# Designing a Binder Against a Tyrosine-Rich Edge, Question by Question

## The target's surface

The target is a DUF2283 domain-containing protein from Archaea, a member of a family named for its unknown function. The binder is a 93-residue miniprotein. It covers a compact patch made of one exposed strand, the loops beside it, and single residues from a helix and the chain's far end.

Target sequence: MTEDDGDGVTARYYEAGGERVLTFERDGRTAALAQNSEGYAMVTVRPDPDGDELERYYGFDMALDHAAERLGVHVADLPVPDEAADMGM

Starting binder: DNLSEAEVKNIFPKIGALVIEEYLKEDVKYFKVSPDIRKIGEDAIYGEMTNPKTGNTYSIVATRNDDGSYDIVLEIYYPDGTEDVEEFTLYNV

Predicted structure:
Amino acid sequence: MTEDDGDGVTARYYEAGGERVLTFERDGRTAALAQNSEGYAMVTVRPDPDGDELERYYGFDMALDHAAERLGVHVADLPVPDEAADMGM
Amino acid sequence: DNLSEAEVKNIFPKIGALVIEEYLKEDVKYFKVSPDIRKIGEDAIYGEMTNPKTGNTYSIVATRNDDGSYDIVLEIYYPDGTEDVEEFTLYNV
Repeated sequence: MTEDDGDGVTARYYEAGGERVLTFERDGRTAALAQNSEGYAMVTVRPDPDGDELERYYGFDMALDHAAERLGVHVADLPVPDEAADMGM
Repeated sequence: DNLSEAEVKNIFPKIGALVIEEYLKEDVKYFKVSPDIRKIGEDAIYGEMTNPKTGNTYSIVATRNDDGSYDIVLEIYYPDGTEDVEEFTLYNV
């Protein structure tokens, strides 16, 4: 089954509540990456934007790998918006 | 209050990054930190890190000193089941 961006993964980026948030959704499955806008900011991975933290990463690429695993896709299939490209350390 | 739950979770990533960069001489980008970061007693922080590329697991007990430095006990667990213990002090946390 083919999804909207050719991979079936929808990405959204927004900033709220002092966090930079990048979400991915595929076939009703979600993953969210969050980074505090201030302080020493790791990237956390959550099941959804309001979910409990699953893991913390220094590197954005590792957080993306985790999100890809949750969605059952390869990390290369994740459509990362330009606004989120500098998340992580 | 000495250390709160929020403070511990903010401080440990800084300690972890310093251990990785200054002591281990590795790249922080390849490490993840367990969300189970917790306070031990009044002055110490426990946290765990993993480098998935090597399979090494690292546990850290970081004890805060009056001058703001941290005494580190670092345990390194290797995939073959062996381990090392290292002790040192971090001054620029």

The target's strand supplies L54, E55, R56 and Y57, with E53 and Y58 at its edges. The loops add G39, Y40 and M42, while M62 and M89 sit at the margins. The patch is therefore mixed: aromatic rings and methionines for greasy contacts, plus both acidic and basic charges.

The starting binder meets it with two main elements. Its helix 1 lays P13, K14, A17 and I20 against Y40, M42 and Y58. Its strand 1 runs beside the target's strand, where the backbone of V33 hydrogen-bonds with the backbone of R56. V28, in the loop between them, touches Y58, and P52 touches M62.

Every structure and every verdict here is computed; nobody has measured binding. Each candidate is compared with the current lead, which is at first the starting binder.

## Helix 1 and the loop that follows it

Problem: Two mutations fall on the binder's helix 1, E5→D and K9→A. Is this candidate a gain or a loss for binding?

Solution: Seemingly neither; it is predicted to be a wash, and the lead stays as it is. E5 has no lasting contact with the target, and neither does D5. K9 only grazes the target's R56, and A9 does the same. A17 gains a contact with Y40, but with no predicted benefit. Probably too little changes at the interface to matter.

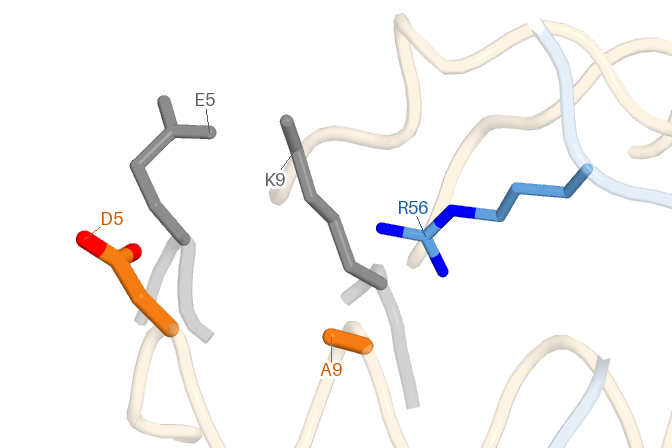
Close-up of K9→A and E5→D near the target's R56, with the old side chains in gray, the new ones in orange and the target in blue. Throughout, dashed lines are the polar contacts of just the one model drawn; some don't hold up in repeat predictions, and the text doesn't count them.

Problem: Further along helix 1, A17→V and I20→L are made together. If adopted, would they be worth keeping?

Solution: No, binding is predicted to decline, so neither is kept. A17 touches Y58 and hydrogen-bonds to it through its backbone. V17 reaches Y40, Y58 and M89 but loses that hydrogen bond. I20 rests on Y58, whereas L20 only grazes it. The bulkier valine may disturb a close fit, though the pair can't be separated here.

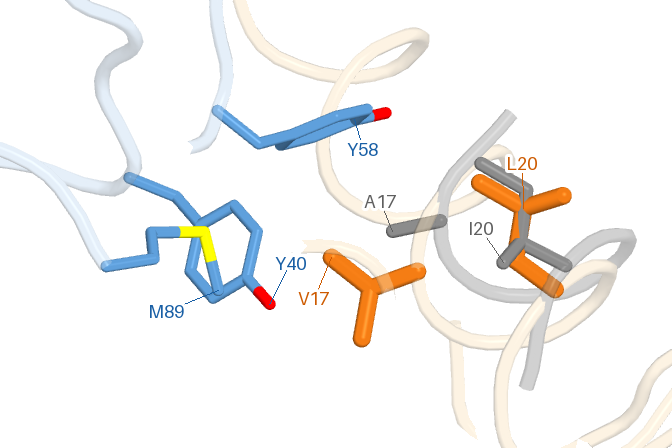
Close-up of A17→V and I20→L beside the target's Y40, Y58 and M89.

Problem: The loop after helix 1 receives a single mutation, V28→P. What is the expected binding outcome?

Solution: Probably improved binding, and P28 joins the current lead. V28 touches Y58; P28 touches both Y58 and M89. Elsewhere, A17 gains Y40 and I37 gains R56, while F31 loses its side-chain contact with Y58. Proline is rigid as well as greasy, so it may hold the loop in a useful shape against these two residues.

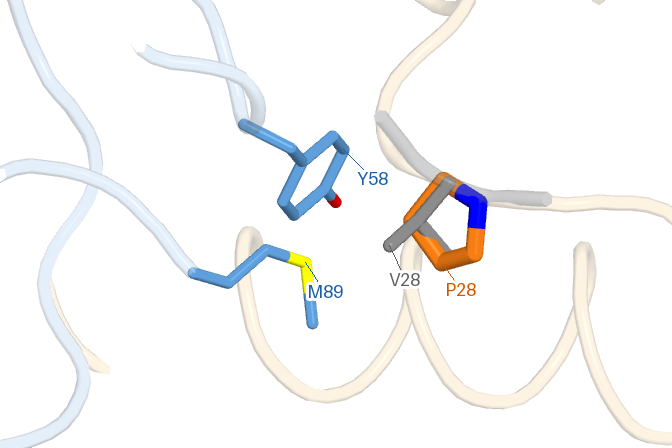
Close-up of V28→P with the target's Y58 and M89.

## The helix face toward R56, and the edge near M62

Problem: Three mutations arrive at once: K9→R and P13→D on helix 1, and P52→V in a distant loop. Should we worry that they might wreck binding?

Solution: No, they are predicted to enhance it, and all three are carried forward. R9 still sits near the like-charged R56 but now lies against it. P13 touches Y40 and M42; D13 keeps M42, gives up Y40 and forms a salt bridge with R56. The backbone hydrogen bond from position 13 to Y58 survives. V52 keeps the contact with M62. The side chain of N10 now hydrogen-bonds to the backbone of Y40, and F31 regains Y58, while K29 loses G59 and I37 loses R56. Opposite charges at D13 and R56 are a plausible help, but the three mutations share the credit.

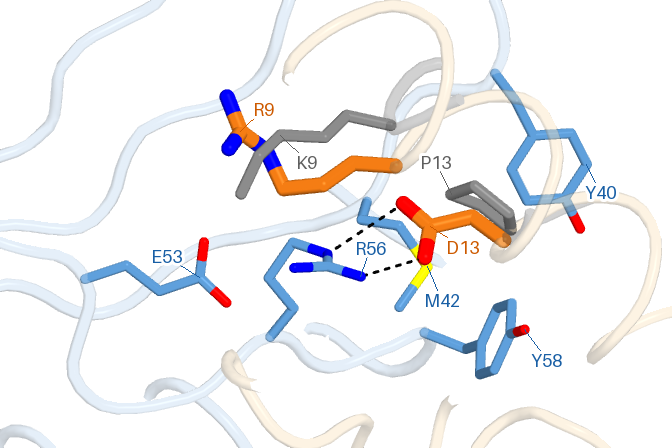
Close-up of P13→D and K9→R with the target's Y40, M42, E53, R56 and Y58.

Problem: Now G16→D on helix 1 is paired with I37→H, in the loop after strand 1. Is this candidate a weaker or stronger partner for the target?

Solution: Weaker, it appears, and by a large predicted margin; the lead is unchanged. In the lead, G16 grazes Y58 and I37 grazes R56. With both mutations the prediction no longer settles on one placement of the binder, so no new contacts can be described. Glycine has no side chain, and aspartate may put bulk and charge where the helix passes close to Y58. Histidine could also contribute.

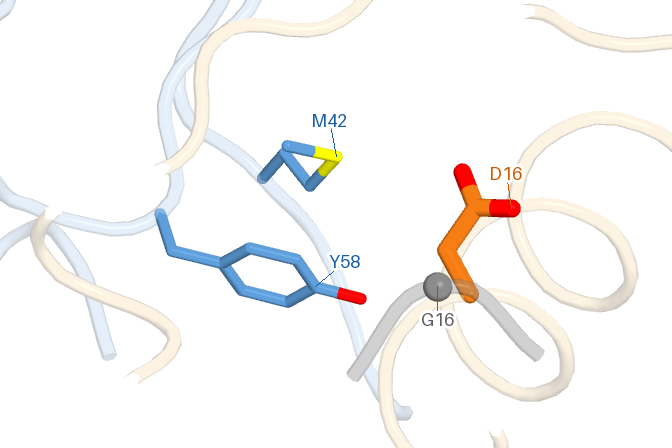
Close-up of G16→D with the target's M42 and Y58.

Problem: Three more mutations on helix 1 are A6→K, R9→A and D13→F. What is their effect on binding?

Solution: Negative, with a large predicted drop, so all three are dropped. K6 only grazes the target's N36. A9 grazes R56, where R9 lay against it. F13 touches Y40, A41, M42, Y58 and M89 and keeps the backbone hydrogen bond to Y58, but D13's salt bridge with R56 is gone. Also lost are N10's hydrogen bond to Y40, K32's salt bridge with E55 and P35's contact with L54. More greasy contact apparently doesn't make up for the lost charge pairing, although this trio can't say which mutation matters most.

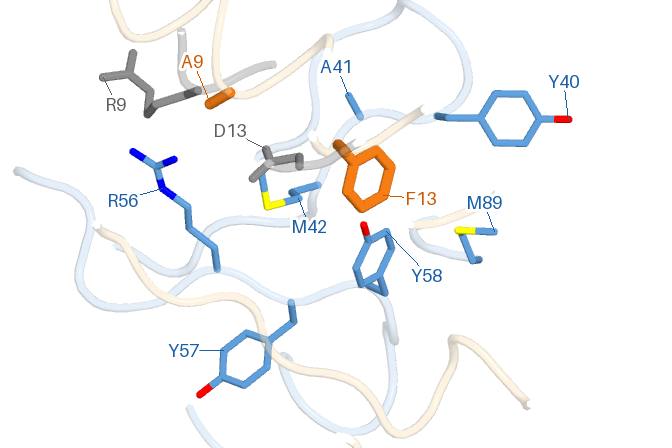
Close-up of D13→F and R9→A with the target's Y40, A41, M42, R56, Y57, Y58 and M89.

Problem: Take D13→F alone, leaving A6 and R9 in place. Is it a gain or a loss for binding?

Solution: Seemingly a loss, and again a large one; D13 stays in the lead. F13 touches Y40, M42 and R56 and keeps the backbone hydrogen bond to Y58, but it can't form a salt bridge. R9 loses R56, N10 loses its hydrogen bond to Y40, and P35 loses E53. This isolates the position: phenylalanine is predicted to cost a great deal here by itself, probably because an uncharged ring replaces an acid facing R56.

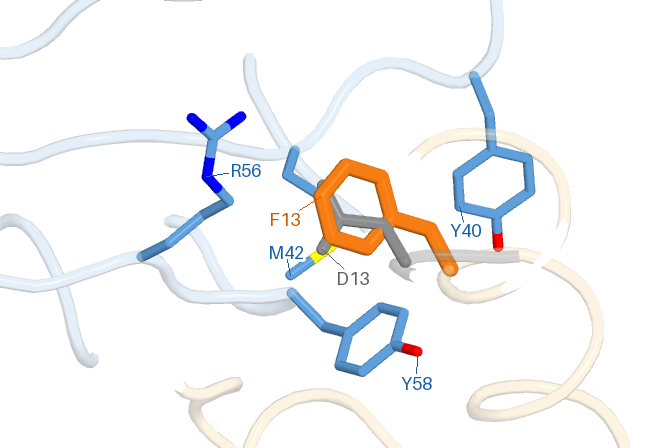
Close-up of D13→F with the target's Y40, M42, R56 and Y58.

Problem: One turn earlier on helix 1 comes F12→L. If adopted, would it be worth keeping?

Solution: No, binding is predicted to decline, and F12 is retained. Both F12 and L12 merely graze Y58, so direct contact explains little. The visible change is in strand 1, where F31 loses its backbone hydrogen bonding with Y58 and its side-chain contact there. Perhaps the larger aromatic ring supports the binder's own shape.

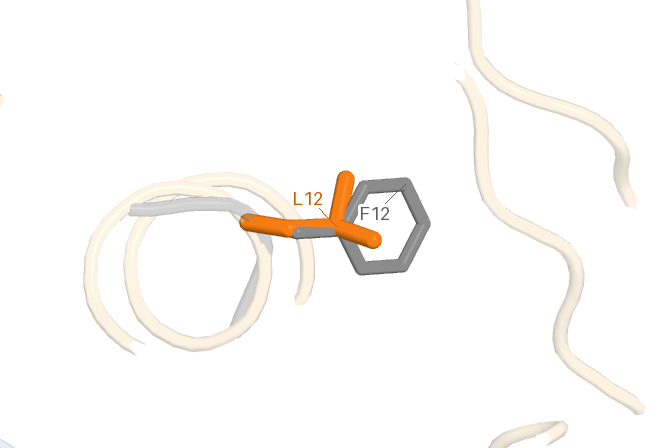
Close-up of F12→L, where no target residue is near enough to be drawn.

## From the chain's start to the outer strands

Problem: D1→S, at the chain's start, is combined with N10→D on helix 1. What is the expected binding outcome?

Solution: Probably improved binding, so S1 and D10 enter the current lead. The contacts don't explain it. Residue 1 has no lasting target contact before or after. N10's side chain hydrogen-bonds to the backbone of Y40, whereas D10 only grazes G39 and Y40. The prediction improves despite that loss, and the two mutations can't be told apart.

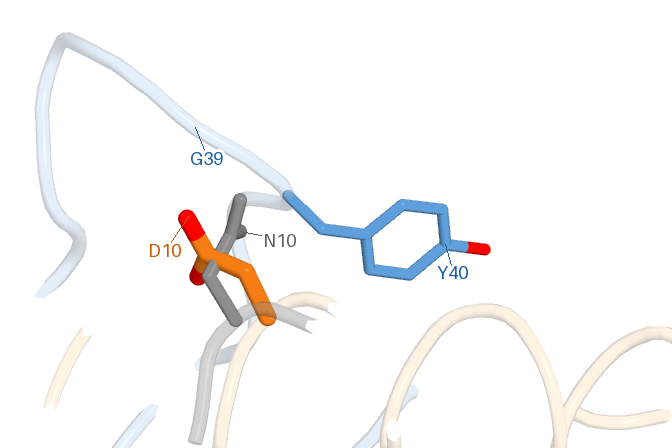
Close-up of N10→D with the target's G39 and Y40.

Problem: I37→V, after strand 1, is joined by N56→T in strand 4. Should we be worried about binding?

Solution: No, the pair is predicted to enhance it, and V37 and T56 are carried forward. Again the contacts give no clear reason: I37 and V37 both graze R56, and position 56 of the binder has no lasting target contact with either residue. Any benefit may lie within the binder itself.

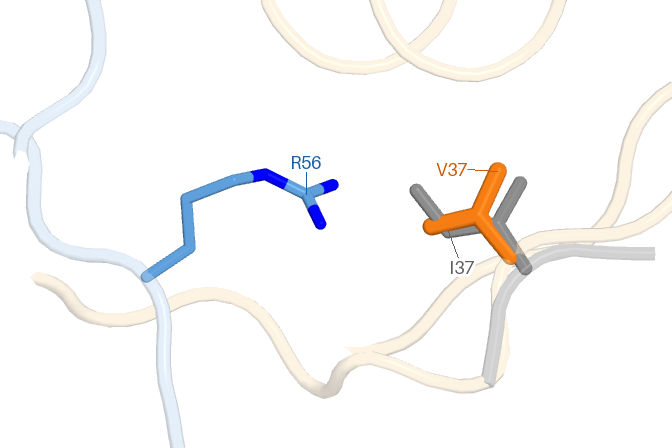
Close-up of I37→V with the target's R56.

Problem: I11→L on helix 1 comes with E86→D in strand 6. Is the candidate a weaker or stronger partner?

Solution: Apparently neither, so the lead is unchanged. Neither position holds the target before or after mutation. D13 gains side-chain contact with R56, but no predicted benefit follows. Both swaps preserve the chemistry, greasy for greasy and acid for acid.

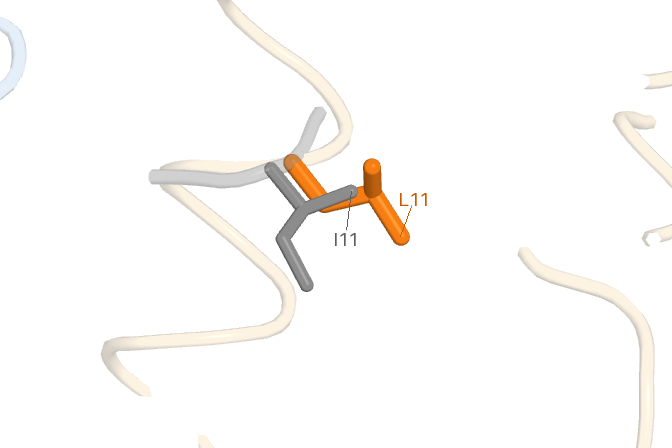
Close-up of I11→L, with no target residue near enough to be drawn.

Problem: I11→L returns with E5→K on helix 1 and K39→P in strand 2. What is the effect on binding?

Solution: Neutral, by prediction, and none of the three is adopted. All three positions lack lasting target contact with the old and new residues alike. Even reversing the charge at position 5 appears tolerable, probably because it lies away from the target.

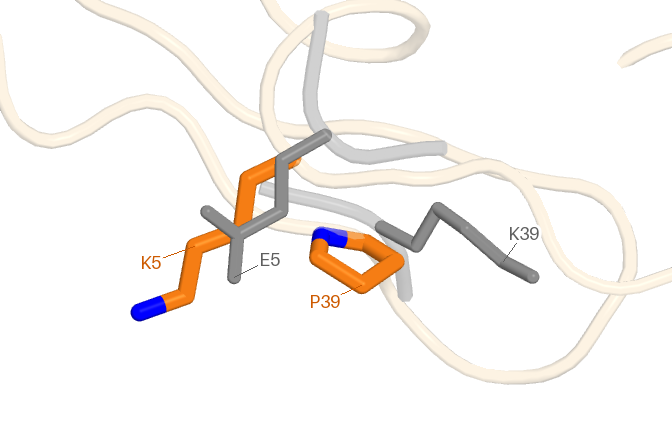
Close-up of E5→K and K39→P, with no target residue near enough to be drawn.

Problem: I11→L appears once more, now with E26→M in the loop after helix 1. Gain or loss?

Solution: Seemingly neither, and the lead stands. Neither position touches the target steadily in either form. Swapping a charged residue for a greasy one at position 26 is predicted to leave binding alone, consistent with a site outside the contact patch.

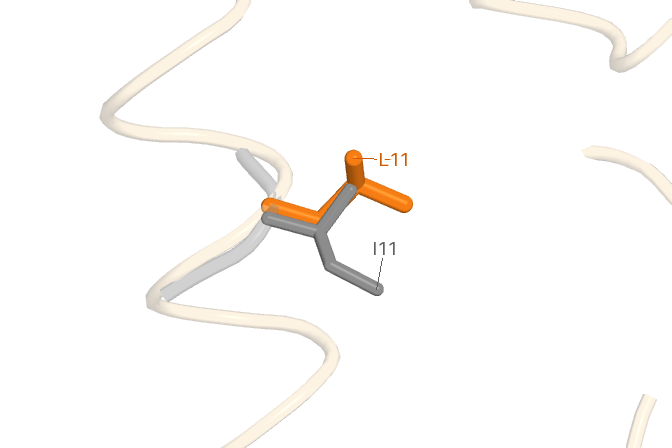
Close-up of I11→L, with no target residue near enough to be drawn.

Problem: E5→K is paired with E86→D. Would adopting them be worthwhile for binding?

Solution: Not especially; predicted binding barely changes, and the lead keeps both glutamates. Neither position has a lasting target contact before or after, which probably accounts for the small effect.

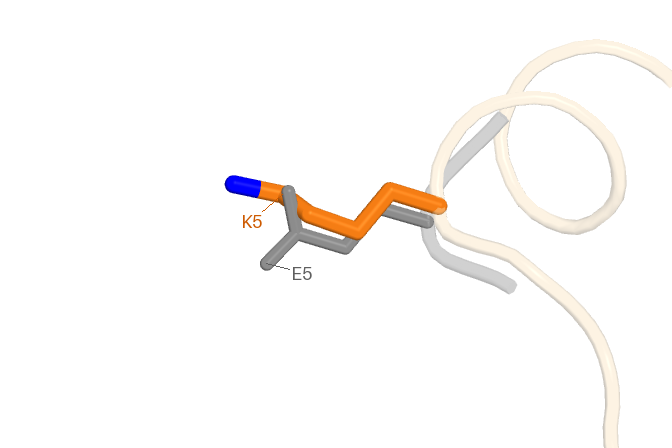
Close-up of E5→K, with no target residue near enough to be drawn.

## Strand 1 and its supporting helix

Problem: I20→L on helix 1 is combined with V33→L in strand 1. What is the expected binding outcome?

Solution: Probably diminished binding, so I20 and V33 remain. L20 still touches Y58. L33 still touches M42, R56 and Y58 and keeps its backbone hydrogen bonding with R56. S34 even gains a backbone hydrogen bond to R56, but F31 loses its own with Y58. The altered side-chain shapes may shift the strand slightly, though either mutation could be responsible.

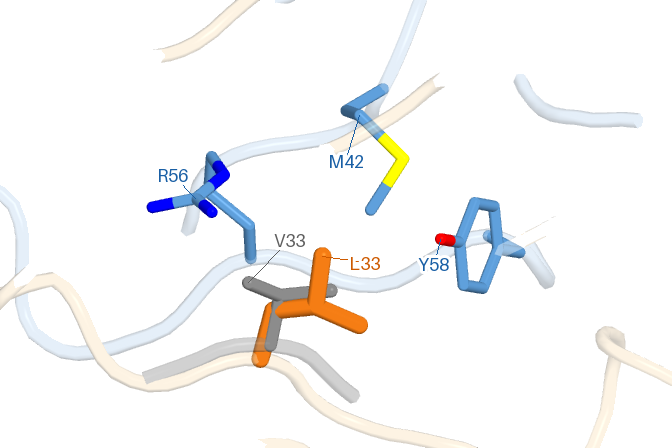
Close-up of V33→L with the target's M42, R56 and Y58.

Problem: F12→L is tried again, this time with S34→V in the loop after strand 1. Should we be worried?

Solution: Yes, binding is predicted to worsen, and by a large margin; both mutations are rejected. F12 and L12 alike graze Y58. S34 grazes E53 and R56, while V34 grazes E55 and R56. These light contacts don't explain so large a drop. F12→L alone was already unfavorable in an earlier lead, and a greasy valine among charged target residues may add to the cost.

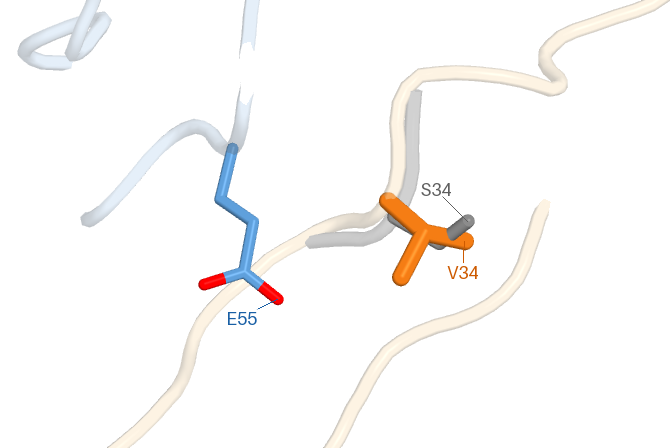
Close-up of S34→V with the target's E55.

## The whole interface

The current lead is now the overall best. It carries D1→S, K9→R, N10→D, P13→D, V28→P, I37→V, P52→V and N56→T, and it is predicted to bind far better than the starting design.

Final binder: SNLSEAEVRDIFDKIGALVIEEYLKEDPKYFKVSPDVRKIGEDAIYGEMTNVKTGTTYSIVATRNDDGSYDIVLEIYYPDGTEDVEEFTLYNV

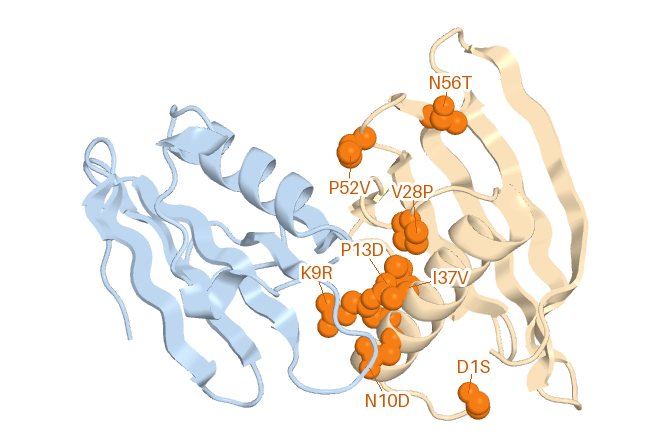
The whole final complex, with the target in pale blue, the binder in pale orange and the side chains that differ from the start as orange spheres.

## What this target wants from a binder

The predictions favor a helix and a strand that together enclose Y58, with charges matched around R56. Position 13 is the clearest case. An acid there can pair with R56, and phenylalanine is strongly disfavored even as the only change. In the final model R9 also pairs with E53, and K32 with E55, though neither pairing was tested alone.

Around Y58, position 28 favors proline over valine, a result from a single mutation. Position 17 seems to want a small alanine and position 20 an isoleucine, but their unfavorable variants always came in company. Glycine at 16 and valine at 33 carry the same doubt. Near M62, a small greasy residue at position 52 keeps contact.

Support matters too. F12 scarcely meets the target, yet leucine there is predicted to hurt on its own. By contrast, positions 5, 11, 26, 39 and 86 look tolerant of the changes tried, and are poor places to seek large gains.

What to avoid, then, is trading the acid facing R56 for greasy bulk, crowding the helix where it passes Y58, or judging a mutation by its contact list alone. The favorable pairs at positions 1 and 10, and at 37 and 56, have no clear explanation in their contacts.